Student: Which surface of the target does the binder cover? The target is a ferredoxin from a Candidatus Aenigmatarchaeota archaeon, and the design is a 79-residue minibinder.

Target: MSQNINEKYEHDRAARKTFKLRIIYNKKGCIAAGHCVLSDPYDFTLDEEFKADLKESKEGEGAQKGVFFKDIETTEPHLVMNAARTCTPKVIAVMDLETGKRIA

Starting binder: NFSSSSKERVVRAKIERYIDLIIEVFKKKGGKIDEDKLIKHVSRFAKSLAKHYGYDDEEIIERFVRAALRILKAKLKAQ

Structure prediction before any mutation:
């Protein structure tokens, strides 16, 4: 593959393309919140217990209790993609709503 | 099996950014800074970050923790 997904998103960002993304955050698995907030302070903040919160998100129901969902439009998709990549365990997923693919 | 100097600089830089972040959380709450709580969270973050970058030697991880706490102390004195 001549480009990885990061290179594609960096190239399209430089062209000022707007991306429609879904952020899926499982707060139950959050043990190292600093990575995601440092990578994407527009979408993540620390709560008073220094766990990450997904700003302006909706919590799931039933089996998805403790899982938070947020749809965004951004010209800087790399921020949330980096947050998802540095979070351990992997508690953040990023879906590209226009392609239907998970991109992080 | 990458350069340890380059990896070490990345880890240290992220630790310092984390310290700035948690100090800002306390400042925005308007409460008095609880140094013991900051020490606890900075130590946990430094260990977690070092392990994420592949450090598994207890002595090396502790060096990251000590460096992190020195940075925290310096930044608290600058407040």
């Amino acid at each position: 593959m001549s480009q990885n997904i990061n290179e594609k998103y960096e190239h399209d960002r430089a062209a000022r393309k707007t991306f429609k993304l879904r952020i899926i955050y499982n707060k139950k698995g959050c043990i190292a919140a600093g990575h995601c907030v440092l990578s994407d302070p527009y979408d993540f903040t620390l709560d008073e217990e220094f766990k990450a919160d997904l700003k302006e998100s909706k919590e799931g129901e039933g089996a998805q209790k403790g899982v938070f969902f947020k749809d965004i439009e951004t010209t800087e998709p790399h921020l949330v993609m980096n947050a998802a990549r540095t979070c351990t365990p992997k508690v953040i997923a990023v879906m590209d709503l226009e392609t239907g693919k998970r991109i992080a | 099996n990458f350069s340890s100097s380059s990896k070490e600089r990345v880890v240290r830089a992220k630790i310092e950014r984390y310290i700035d972040l948690i100090i800002e959380v306390f400042k925005k709450k308007g409460g008095k800074i609880d140094e013991d709580k900051l020490i606890k969270h900075v130590s946990r973050f430094a260990k977690s970050l070092a392990k994420h970058y592949g450090y598994d030697d207890e002595e090396i991880i502790e060096r990251f923790v000590r460096a992190a706490l020195r940075i925290l102390k310096a930044k608290l004195k600058a407040q």

Tutor: It covers a helical patch of the target around G34, H35, V37 and L38, a stretch running from L46 through E48 to F50, and T86. The binder's first two helices make the contacts. All structures and outcomes here are computed predictions, assessed where the chains meet, and none is measured.

Student: The first candidate has E8->A, D20->N and H52->M. Binder H52, in helix 2, touches target T86, while the other two, in helix 1, have no steady contact. How does it fare?

Tutor: It scores above the start and becomes the working design. M52 reaches target H35 as well as T86, and binder I33 and L38 meet target F50 as binder F26 lets go. Flexible methionine may fit better, but the three mutations share the credit.

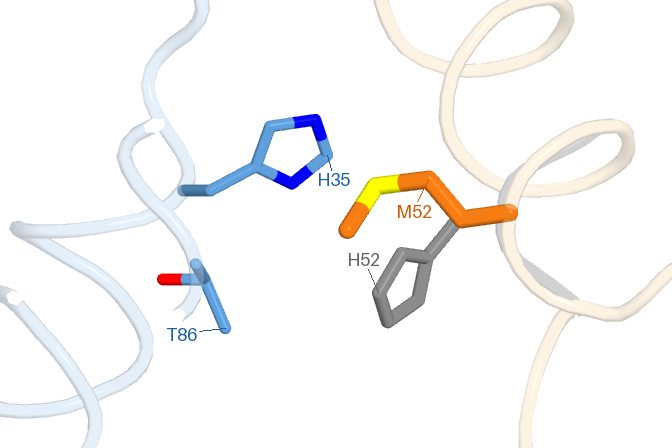
H52->M beside target H35 and T86, with the old side chain gray, the new one orange and target residues blue. Each close-up shows one of several predicted models, with close polar atoms joined by dashes; a bond that most other predictions lack is treated as absent in the text.

Student: What about S48->T? That helix 2 serine hydrogen-bonds to target H35.

Tutor: The score is about level, so serine stays. Threonine makes the same bond, and its extra methyl apparently adds little.

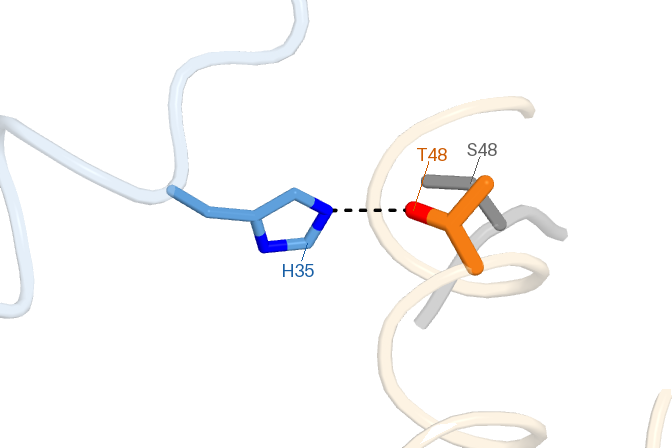
S48->T with target H35.

Student: And Y18->F, in helix 1, where the tyrosine rests against target L38?

Tutor: The modelled interaction is essentially unchanged, and tyrosine is kept. Phenylalanine lies against target G34 instead, suggesting that the hydroxyl is dispensable.

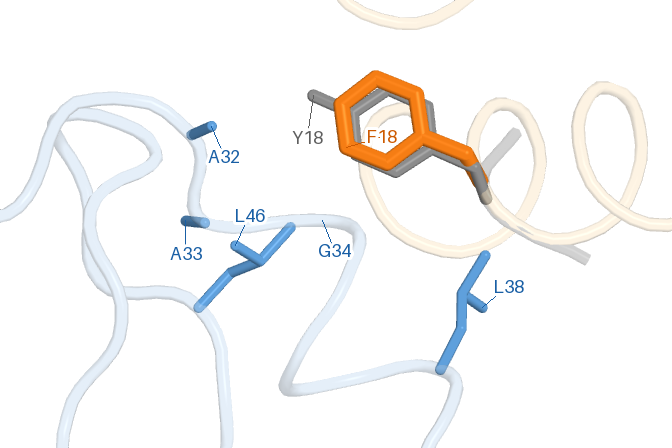
Y18->F near target G34 and L38.

Student: Take I22->F, R44->L and L49->Q. I22 in helix 1 touches target F50. In helix 2, R44 hydrogen-bonds to the backbone of target I31, and L49 touches target H35.

Tutor: This scores far below the working design, with no reliable binding arrangement predicted. Crowding, a lost hydrogen bond or added polarity could each be responsible.

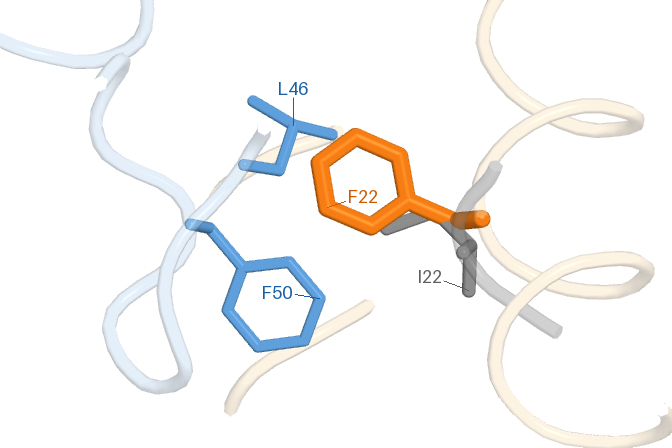
I22->F near target L46 and F50.

Student: What does F45->V do alone? The ring, in helix 2, lies against target H35 and L38.

Tutor: The modelled interaction gets weaker. Valine holds no steady contact, probably because it is too short to span those two residues.

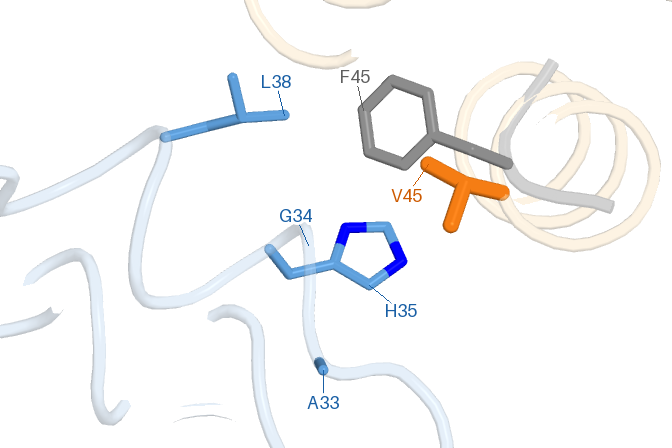
F45->V near target G34, H35 and L38.

Student: Suppose we combine L21->A, F45->I and M52->S. L21 in helix 1 meets target V37 and L38, F45 meets target H35 and L38, and M52 meets target H35 and T86.

Tutor: The candidate falls far below the working design and cannot be placed with confidence. All three side chains shrink, which plausibly removes too much nonpolar surface.

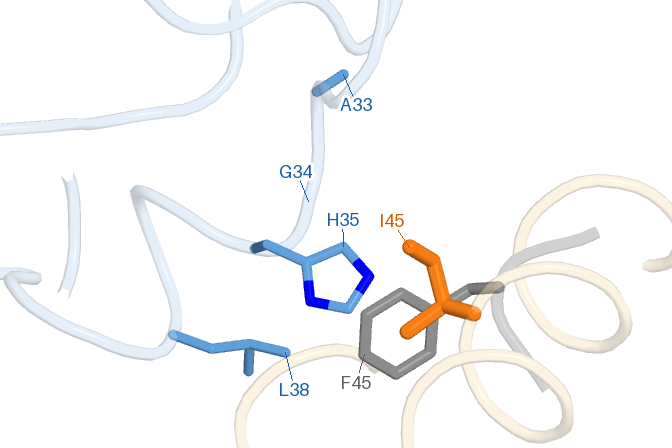
F45->I near target G34, H35 and L38.

Student: How about L21->Q, K37->N and L49->R? The leucines touch target V37 and L38, and target H35, respectively. K37 in helix 2 leans on target F50.

Tutor: The modelled interaction becomes much weaker, and the pose is uncertain. Polar groups replace two leucines, and asparagine lacks lysine's long carbon chain, so there are several suspects.

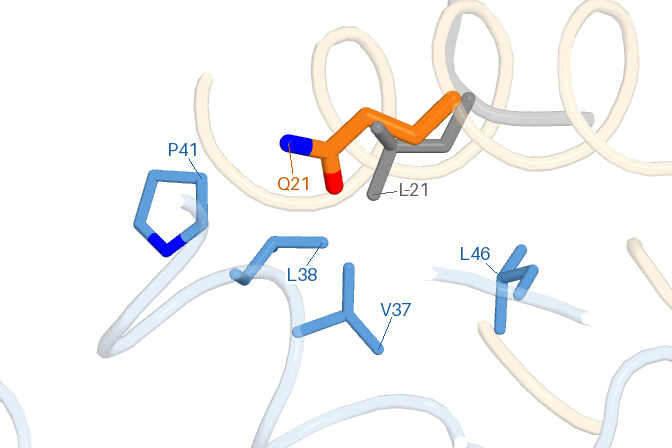
L21->Q near target V37, L38 and L46.

Student: What happens with Y18->E and L49->E, whose original side chains contact target L38 and H35?

Tutor: It scores below the working design. The binder shifts: E18 touches target A32, E49 has no steady partner, R17 moves from target L38 to H35, and L21 trades target V37 for G34. Carboxylates are costly to bury, which may explain the displacement.

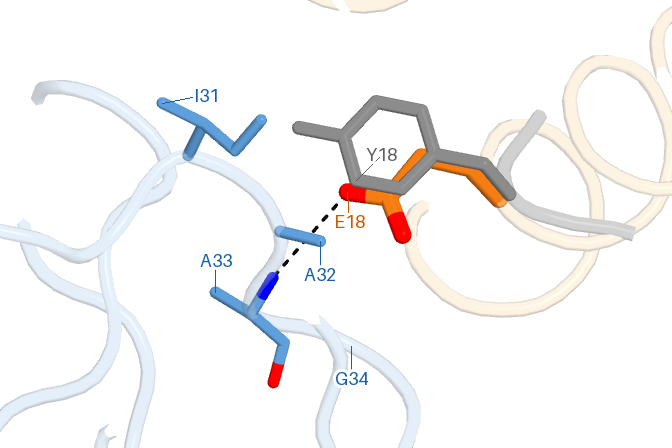
Y18->E near target I31, A32, A33 and G34.

Student: Next is K40->Y in helix 2 with L69->I in helix 3. Neither original residue steadily touches the target.

Tutor: The modelled interaction gets stronger, and both mutations enter the working design. Neither new residue makes a steady contact, so the contacts leave this gain unexplained.

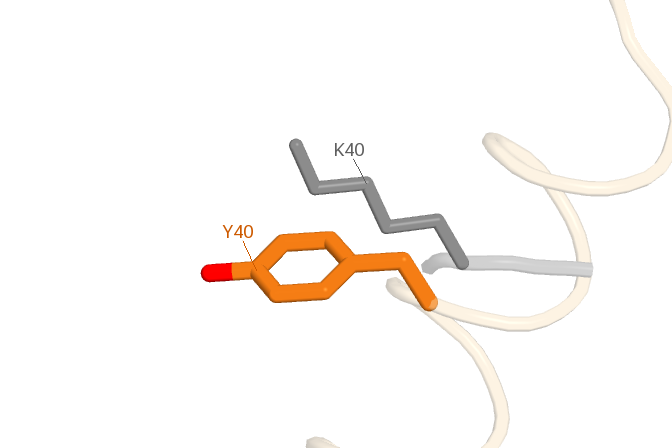
K40->Y, with no target residue close enough to draw.

Student: What of K29->E and I33->V? K29 in helix 1 lies against target E48, and I33, in a loop, against target F50.

Tutor: Together they score below the working design. Both contacts persist, though binder K14 loses target L38. Putting one glutamate beside another probably brings repulsion, but the smaller valine could also contribute.

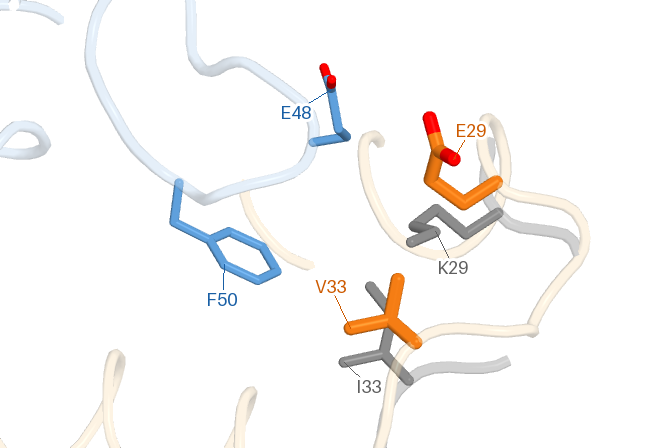
K29->E and I33->V with target E48 and F50.

Student: Consider R17->Y, V25->A and F45->Y. In helix 1, R17 touches target L38 and hydrogen-bonds to its backbone, while V25 meets target L46, E48 and F50. F45 covers target G34, H35 and L38.

Tutor: The score drops far below the working design's, and no dependable pose emerges. Losing arginine's bond, trimming valine or burying a hydroxyl might each hurt.

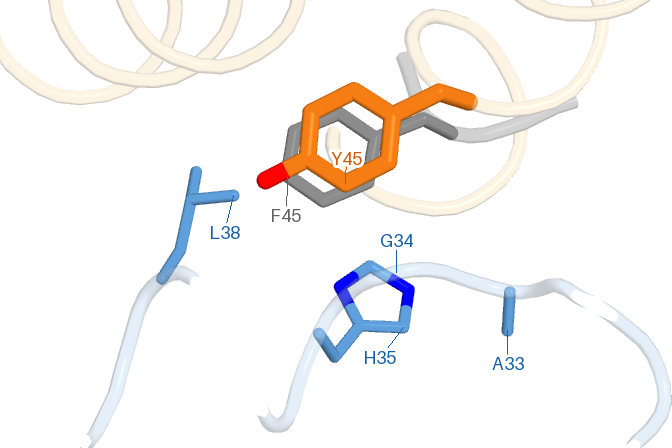
F45->Y near target G34, H35 and L38.

Student: And I22->L, K37->Y and M52->Q? I22 and K37 touch target F50, K37 now forms a salt bridge with target E49, and M52 touches target H35 and T86.

Tutor: The modelled interaction is far weaker, without a trustworthy pose. Tyrosine cannot make that salt bridge, though the other two mutations may matter as much.

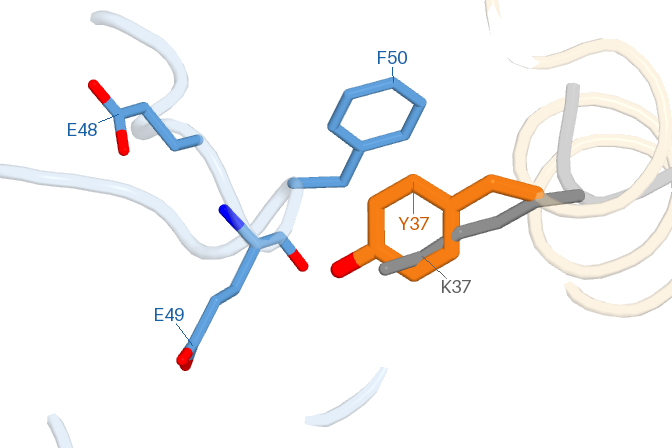
K37->Y near target E48, E49 and F50.

Student: How does Y18->D do by itself? The tyrosine currently sits against target G34.

Tutor: It scores far below the working design, and the prediction cannot settle on a placement. Since phenylalanine is tolerated and glutamate appears in a weaker candidate, this spot seems to want a ring and to reject an acid.

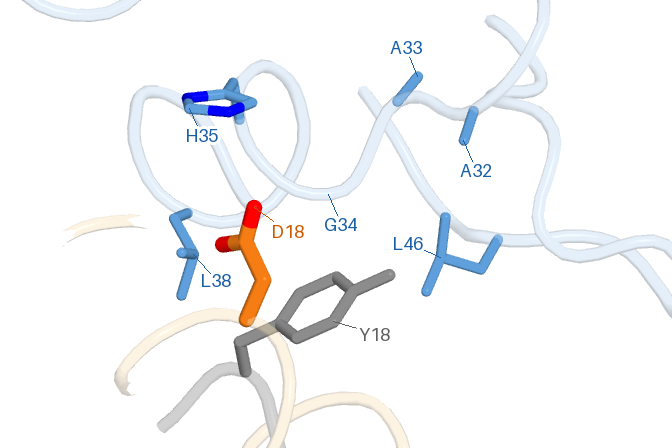
Y18->D near target G34, H35 and L38.

Student: Another candidate has R17->E, R44->L and L49->M. The arginines hydrogen-bond to the target backbone at L38 and I31, and L49 touches target H35.

Tutor: Here the modelled interaction weakens. E17 still touches target L38 and M49 touches target H35, but L44 has no steady contact, and binder K14 loses target L38. Both backbone bonds vanish, a likely cause since neither replacement can donate one from its side chain.

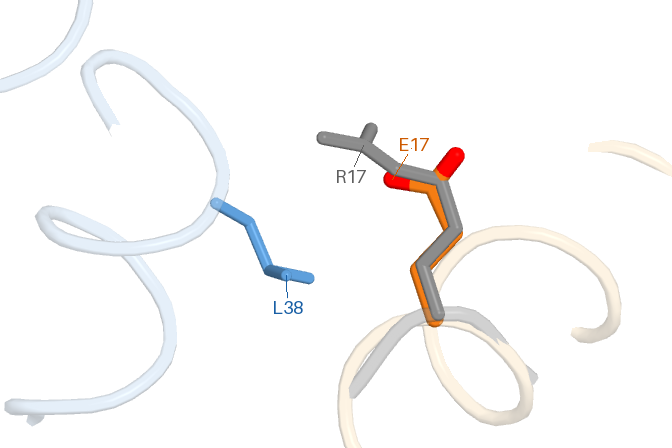
R17->E with target L38.

Student: What about R17->K and K37->M? R17 has its backbone bond and packing at target L38, and K37 contacts target E49 and F50.

Tutor: That pair scores far below the working design. K17 keeps the packing without the hydrogen bond, while M37 loses the salt bridge and only grazes target F50. Positive charge alone seems not to preserve arginine's bond, but the damage cannot be divided between the mutations.

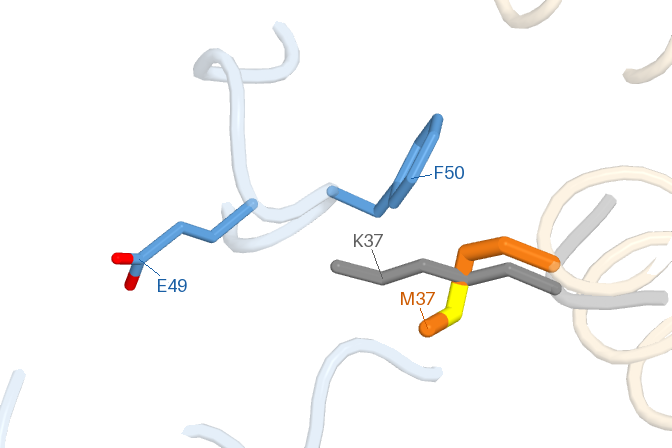
K37->M with target E49 and F50.

Student: And I22->V, where the isoleucine meets target F50?

Tutor: It scores above the working design and is carried forward. Valine keeps the contact with one carbon fewer, perhaps letting the helix sit more comfortably. Snug space would also fit the poor candidates containing phenylalanine or leucine here, though those carry other mutations.

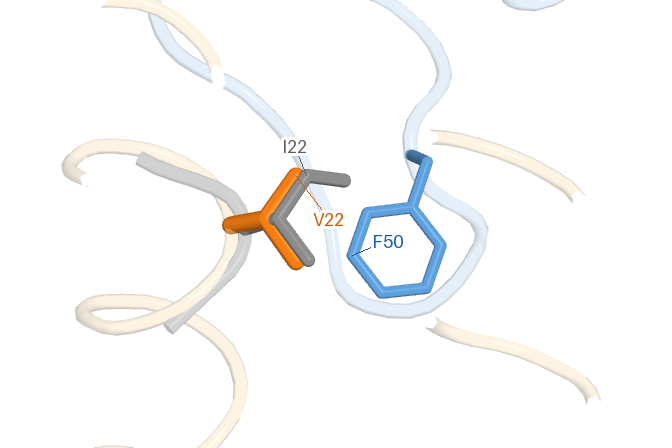
I22->V with target F50.

Student: What does S48->A do, given the serine's hydrogen bond to target H35?

Tutor: The modelled interaction gets weaker. Alanine hardly reaches the histidine, and binder F45 loses target G34. As threonine keeps both bond and score, the hydroxyl is probably what counts.

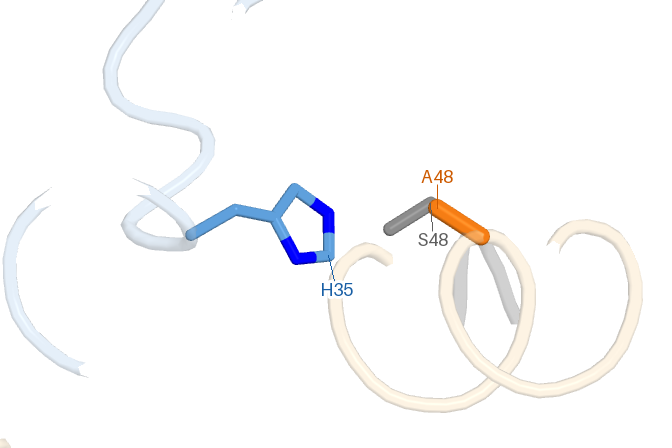
S48->A with target H35.

Student: Which design is best overall?

Tutor: The one carrying E8->A, D20->N, I22->V, K40->Y, H52->M and L69->I. It scores far above the start, with a confidently predicted interface.

Final binder: NFSSSSKARVVRAKIERYINLVIEVFKKKGGKIDEDKLIYHVSRFAKSLAKMYGYDDEEIIERFVRAAIRILKAKLKAQ

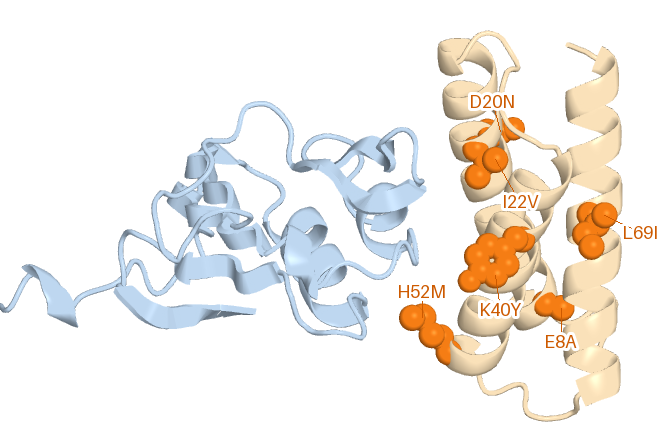
The final complex, target pale blue and binder pale orange, with side chains that differ from the start as orange spheres.

Student: So what does this target want from a binder?

Tutor: The predictions favor nonpolar cover on two patches. Over the target's G34 to L38 stretch, that means aromatic rings at binder positions 18 and 45, supported by L21, L49 and M52. Around target F50, it means a compact valine at binder position 22, alongside V25, I33, L38 and H41.

They also favor specific polar partners: a hydroxyl at binder position 48 for target H35, arginines at 17 and 44 for the backbone of target L38 and I31, and lysines at 29 and 37 for target E48 and E49. Single mutations support the choices at 18, 22, 45 and 48, while the rest are inferred from contacts or combined changes.

The things to avoid are an acid at binder position 18, a small side chain at 45 and loss of the hydroxyl at 48. More tentatively, avoid an acid facing target E48, or polar replacements for the binder's contacting leucines.